The target is pseudouridine-5'-phosphate glycosidase.

Target sequence: MKEFIVLSEEVKAGQAKGLPIVALESTIISHGMPYPQNVQTAREVEQIIRDNGAVPATIALIDGKIKIGLSDEELEMFGNAQGVAKASRRDLGYLLATKKLGATTVAATMICAELAGIEIFVTGGIGGVHRGAETTMDVSADLEELAQTNVAVICAGAKSILDIGLTLEYLETKGVPVVGYGTDELPAFYTRQSGFDVNFQLDTPEEIAEMLSAKWQLGLKGGAVIANPIPEAEALEHGFITNIIEKALVEAEENGIQGKNVTPFLLGKVKELTEGKSLDANIALVKNNAVVGAKIAVAFNQLH

Starting minibinder sequence: MTIDEIIQLARDPDKIYEAAYLLFKKYGDDEDKMFDEAVEAMEENGFDLTQIASLIILAMVMMLSKEAYMSH

Every structure and every effect on binding described here is a computed prediction, not a measurement.

## Trial 1: H72N

The binder's last residue, H72, only grazes the target's H130 and D138. True or false: does H72N strengthen binding?

False; predicted binding gets weaker, so the starting design remains the parent sequence, the one on which mutations are built. The variant cannot be placed reliably on the target, and histidine's light contacts do not explain the loss.

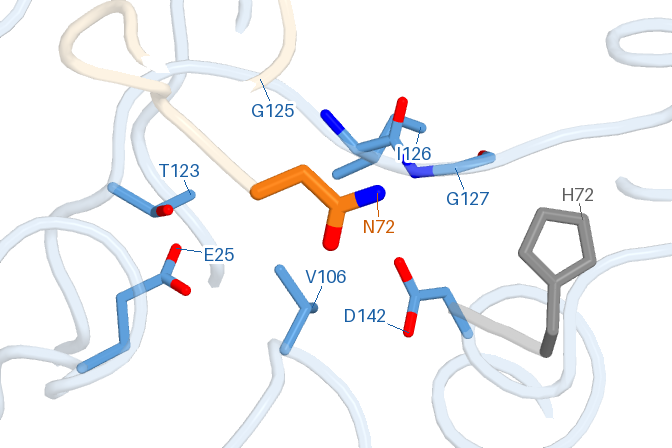
H72N overlaid on the parent's pose, with the old side chain gray, the new one orange and target residues, including E25, V106 and D142, blue. Dashes in these pictures mark polar contacts in a single prediction; the text goes by what most predictions agree on, which may be fewer bonds.

## Trial 2: A53H and L64K

In binder helix 4, A53 rests against the target's I245 and V270, and L64 against its E275 and S278. Should we worry that A53H with L64K might harm binding?

Yes, binding is predicted to worsen sharply, and both are dropped. No dependable binding arrangement emerges. Both mutations put polar groups in place of nonpolar ones, which may disturb packing, but their effects cannot be separated.

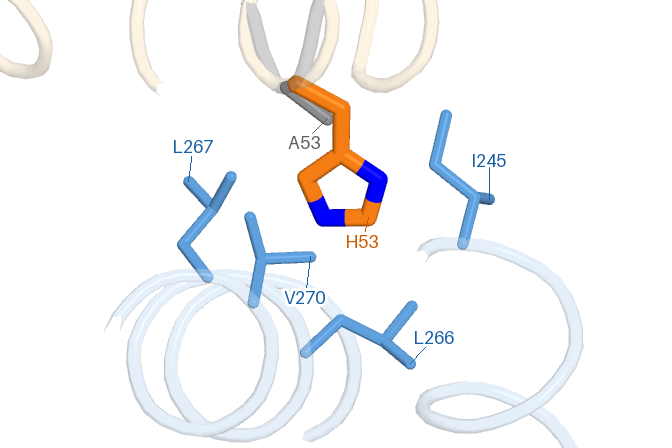
A53H overlaid on the parent's pose, beside target residues I245, L266, L267 and V270.

## Trial 3: Y21F and F35V

Y21 in binder helix 2 touches the target's R131, while F35 in helix 3 lies against the target's L267 and K271. What is the verdict on Y21F with F35V: tighter, looser or the same?

Much looser, by prediction, so the parent sequence stays. The new contacts are uncertain. Losing the tyrosine hydroxyl, the phenylalanine ring or both could be responsible.

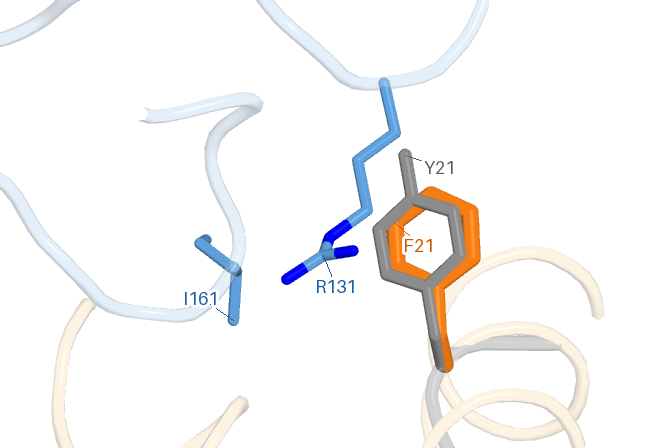
Y21F overlaid on the parent's pose, near target residues R131 and I161.

## Trial 4: F35T

F35T alone replaces the binder ring that meets the target's L267 and K271. Does the binder attach better than before?

No, it is predicted to attach less well, and F35 is kept. The variant has no clear placement. Small, polar threonine probably cannot cover the leucine and the lysine's hydrocarbon stem as the ring does.

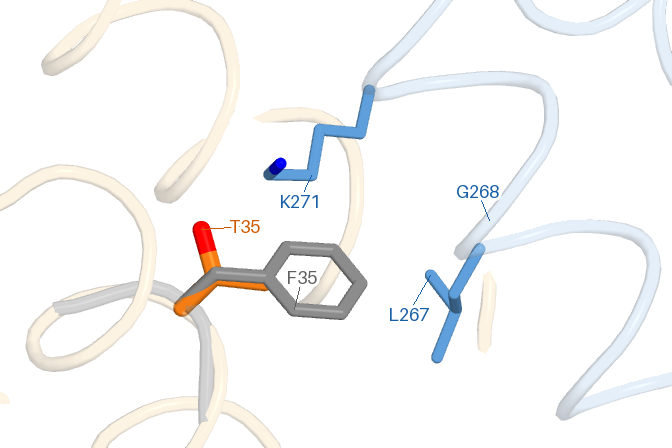
F35T overlaid on the parent's pose, facing target residues L267, G268 and K271.

## Trial 5: S65I and E67S

Late in binder helix 4, S65 contacts the target's Y190, and E67 brushes its H31 and G32. True or false: do S65I and E67S together strengthen binding?

False; computed binding is far weaker, and neither is retained. With no trustworthy model of the complex, the cause is unclear, though branched isoleucine may fit poorly beside Y190.

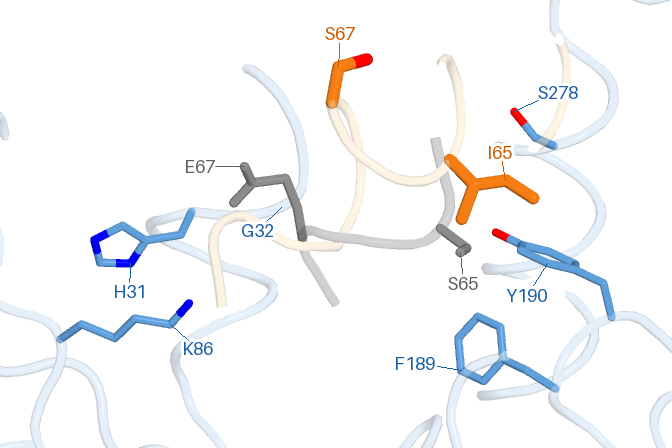
S65I and E67S with target residues including H31, G32 and Y190.

## Trial 6: Y69I and H72N

In the binder's tail, Y69 leans on the target's F189, and H72 skims its H130 and D138. Is there reason to worry about combining Y69I with H72N?

Yes, binding is expected to suffer badly, so the pair is discarded. The binding position is unresolved. H72N alone costs less, suggesting that losing the aromatic contact with F189 adds to the damage.

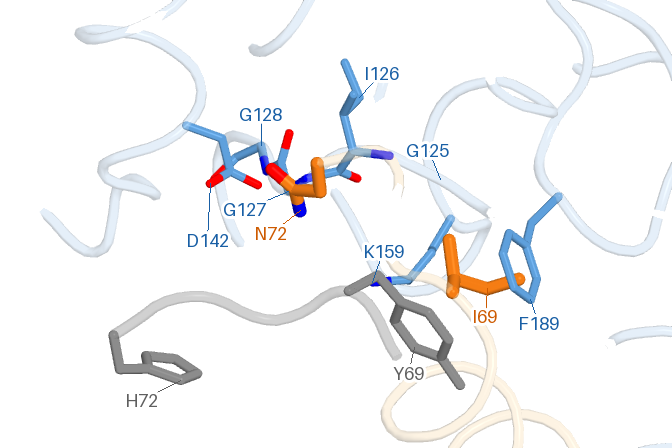
Y69I and H72N overlaid on the parent's pose, with target residues including D142, K159 and F189.

## Trial 7: L64M

The binder's L64 sits against the target's E275 and S278. Does L64M make binding tighter, looser or the same?

Far looser in the prediction, and leucine stays. No new contacts can be assigned with confidence. Both side chains are hydrophobic, so leucine's compact, branched shape may be what matters.

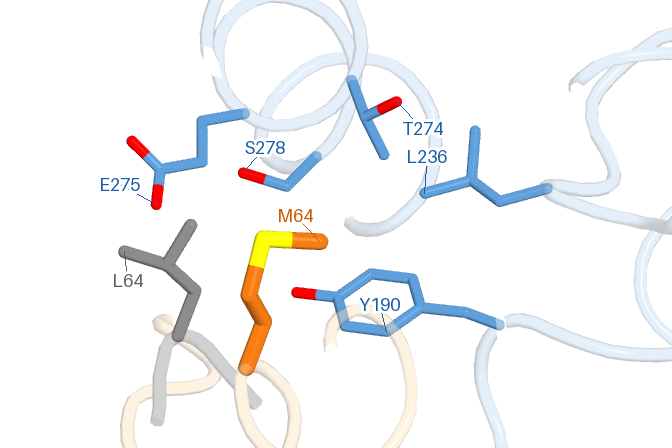
L64M with target residues including T274, E275 and S278.

## Trial 8: V61F

V61 in binder helix 4 touches the target's Y190, L236 and F240. After V61F, does the binder attach better?

Yes, it is predicted to attach better, and V61F joins the parent sequence. F61 keeps those neighbours and also reaches the target's I244, T274, K277 and S278. The ring appears to fill a largely hydrophobic pocket that valine only partly occupies.

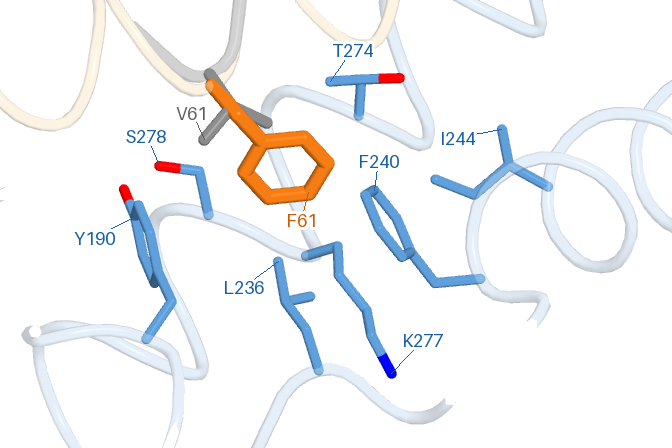
V61F among target residues Y190, L236, F240, I244, T274, K277 and S278.

## Trial 9: I57A

One helical turn earlier, the binder's I57 nestles among the target's F240, I241, I244, I245 and V270. True or false: does I57A strengthen binding?

False; modelled binding falls steeply, so I57 is kept. Alanine makes only glancing contact with the target's I241 and T274, probably leaving a gap in the hydrophobic interface.

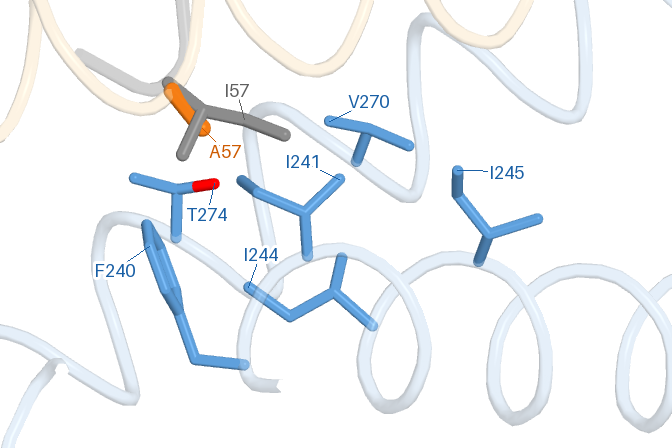
I57A among target residues F240, I241, I244, I245, V270 and T274.

## Trial 10: S65E and K66Y

The binder's S65 and K66 both make backbone hydrogen bonds to the target's K159, and S65 also touches its Y190. Should we worry that S65E with K66Y might harm binding?

No, the pair is predicted to enhance it, and both enter the parent sequence. E65 hydrogen-bonds to the side chain and backbone of the target's S160 and lies against K159, F189 and Y190. Y66 has no consistent target contact. Glutamate's longer reach and hydrogen-bond acceptors offer a plausible explanation, but this trial isolates neither mutation.

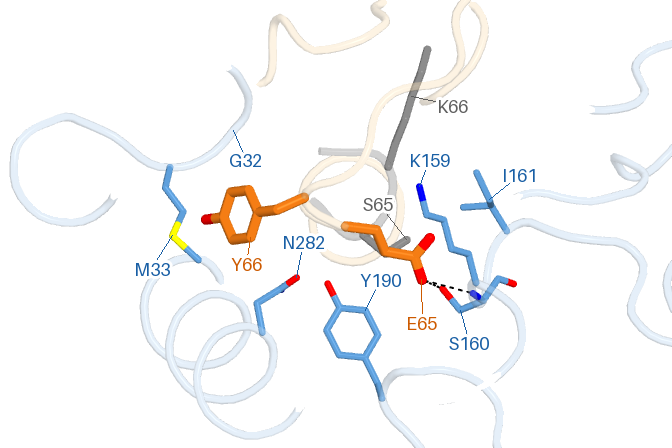
S65E and K66Y with target residues including K159, S160, I161 and Y190.

## Trial 11: F61M

The binder's F61 occupies the target pocket around Y190, L236 and F240. What is the verdict on F61M: tighter, looser or the same?

Looser, as computed, so F61 remains. Methionine still meets the target's Y190, L236, T274 and S278 but loses F240, I244 and K277. A slender chain seems to fill this space less well than a broad ring.

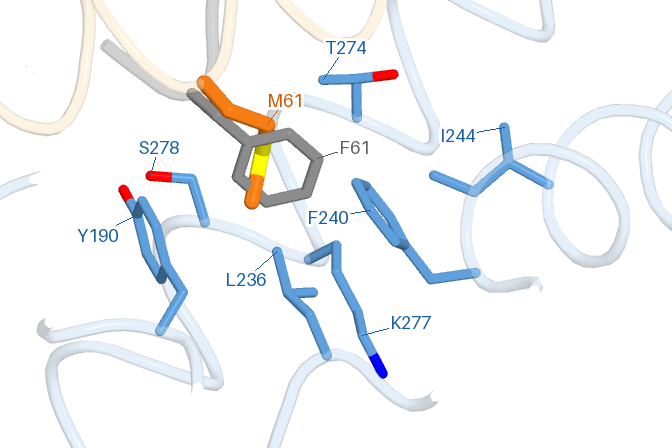
F61M with target residues including Y190, F240, I244 and K277.

## Trial 12: Y66M

The binder's Y66, in helix 4, has no regular partner on the target. Does Y66M help the binder attach better?

No, it is expected to attach far less well, and tyrosine stays. The variant finds no convincing position. Direct contacts do not explain this; the ring may help organize the end of the helix.

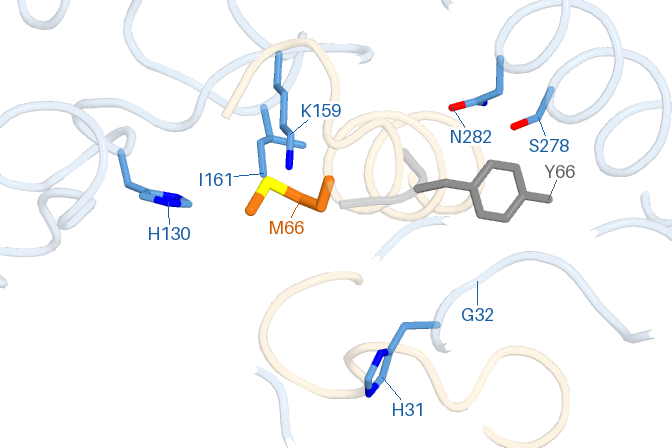
Y66M overlaid on the parent's pose, with target residues including H130, K159 and I161.

## Trial 13: A53L

The binder's A53 offers just a methyl group to the target's I245 and V270. True or false: does A53L strengthen binding?

True, predicted binding improves, and A53L is added to the parent sequence. Leucine keeps both contacts and extends to the target's L266 and L267, likely burying more hydrophobic surface. Elsewhere, binder L64 gains contact with target T274, while binder L49 loses target L267.

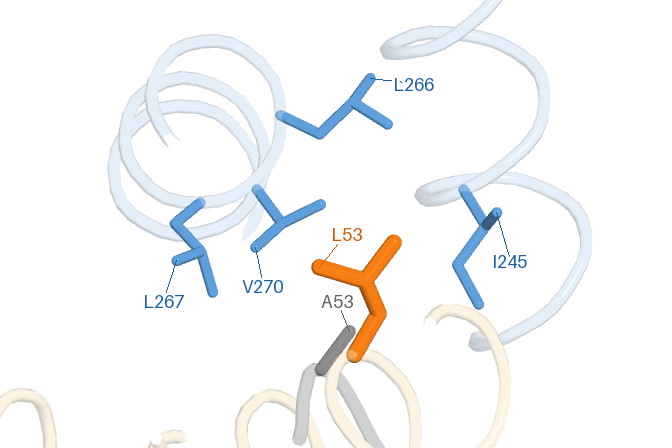
A53L beside target residues I245, L266, L267 and V270.

## Trial 14: L53F

The binder's L53 now contacts the target's I245, L266, L267 and V270. Is L53F a cause for concern?

Yes, binding is predicted to worsen greatly, so leucine is retained. Phenylalanine touches the same residues, but binder V39 loses target L267, and binder Y69 loses hydrogen bonds to target T27 and N282. The rigid ring may shift how the whole binder sits.

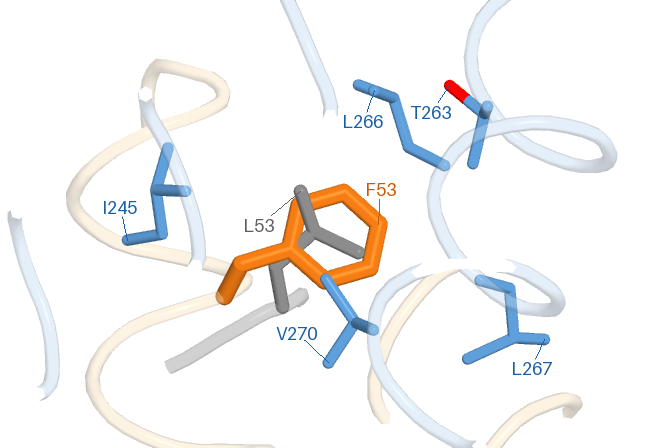
L53F beside target residues I245, T263, L266, L267 and V270.

## Trial 15: L53V

L53V shortens the binder side chain that meets the target's I245, L266, L267 and V270. Is binding tighter, looser or the same?

Much looser, according to the prediction, and the parent sequence is unchanged. The modelled complex is too uncertain to interpret. Valine branches close to the backbone, so it may lack leucine's reach while suiting a helix less well than either leucine or alanine.

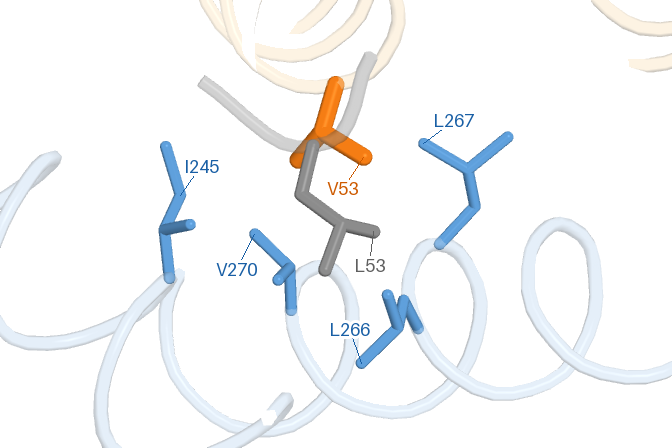
L53V beside target residues I245, L266, L267 and V270.

## Trial 16: I57A in the current parent

With L53, E65 and Y66 in place, the binder's I57 touches the target's I241, I244, I245 and V270. Does the binder attach better after I57A in this setting?

No, it is predicted to attach far less well, and I57 stays. Alanine retains only I241; binder L53 also loses target V270, and binder F24 loses target I161. The larger neighbour at 53 apparently cannot make up for the missing isoleucine.

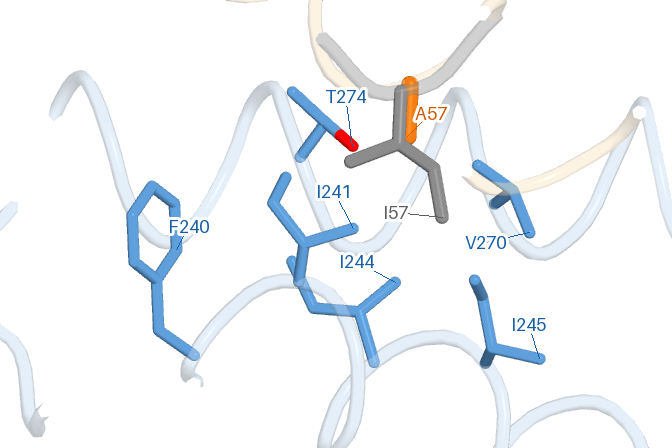
I57A with target residues including I241, I244, I245 and V270.

## Trial 17: Y21I and Y66F

In the current parent sequence, binder Y21 touches the target's R131 and I161. Binder Y66 now also meets I161 and makes a backbone hydrogen bond to the target's K159. True or false: do Y21I and Y66F together strengthen binding?

False; predicted binding weakens, and neither is kept. I21 retains only R131, F66 just brushes K159, and the salt bridge from binder D32 to target K271 disappears. Reduced coverage of I161 may contribute, though neither mutation can be singled out.

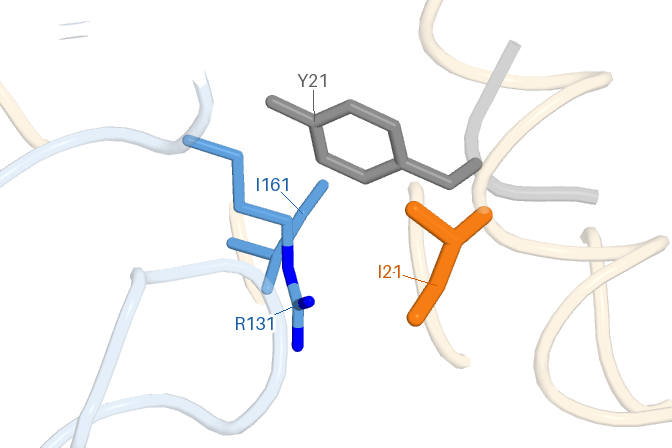
Y21I near target residues R131 and I161.

## What the predictions favor

The best design carries A53L, V61F, S65E and K66Y. It has a confidently modelled interface and is predicted to bind far better than the starting design.

Final sequence: MTIDEIIQLARDPDKIYEAAYLLFKKYGDDEDKMFDEAVEAMEENGFDLTQILSLIILAMFMMLEYEAYMSH

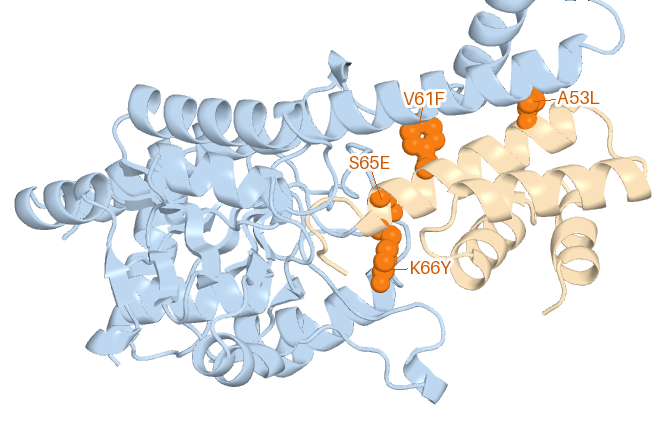
The whole final complex, with the target pale blue, the binder pale orange and side chains that differ from the start as orange spheres.

The predictions favor a closely fitted hydrophobic face on binder helix 4. That means leucine at 53 against the target's I245, L266, L267 and V270, isoleucine at 57 against its I241 and I244, and phenylalanine at 61 in its Y190, L236 and F240 pocket. Leucine is preferred to methionine at binder position 64, and an aromatic ring at 35, in helix 3, covers the target's L267 and K271.

At the target's K159 to I161 loop, they favor a hydrogen-bonding glutamate at binder position 65 together with tyrosine at 66. They also support keeping the binder's H72, Y21 and Y69, although those two tyrosines are changed only in paired mutations.

The changes they disfavor include shrinking binder positions 35 or 57, replacing the ring at 61 or 66 with methionine, and putting valine or phenylalanine at 53. In these models, hydrophobicity alone is not enough: each side chain also needs a size and shape that suit its site.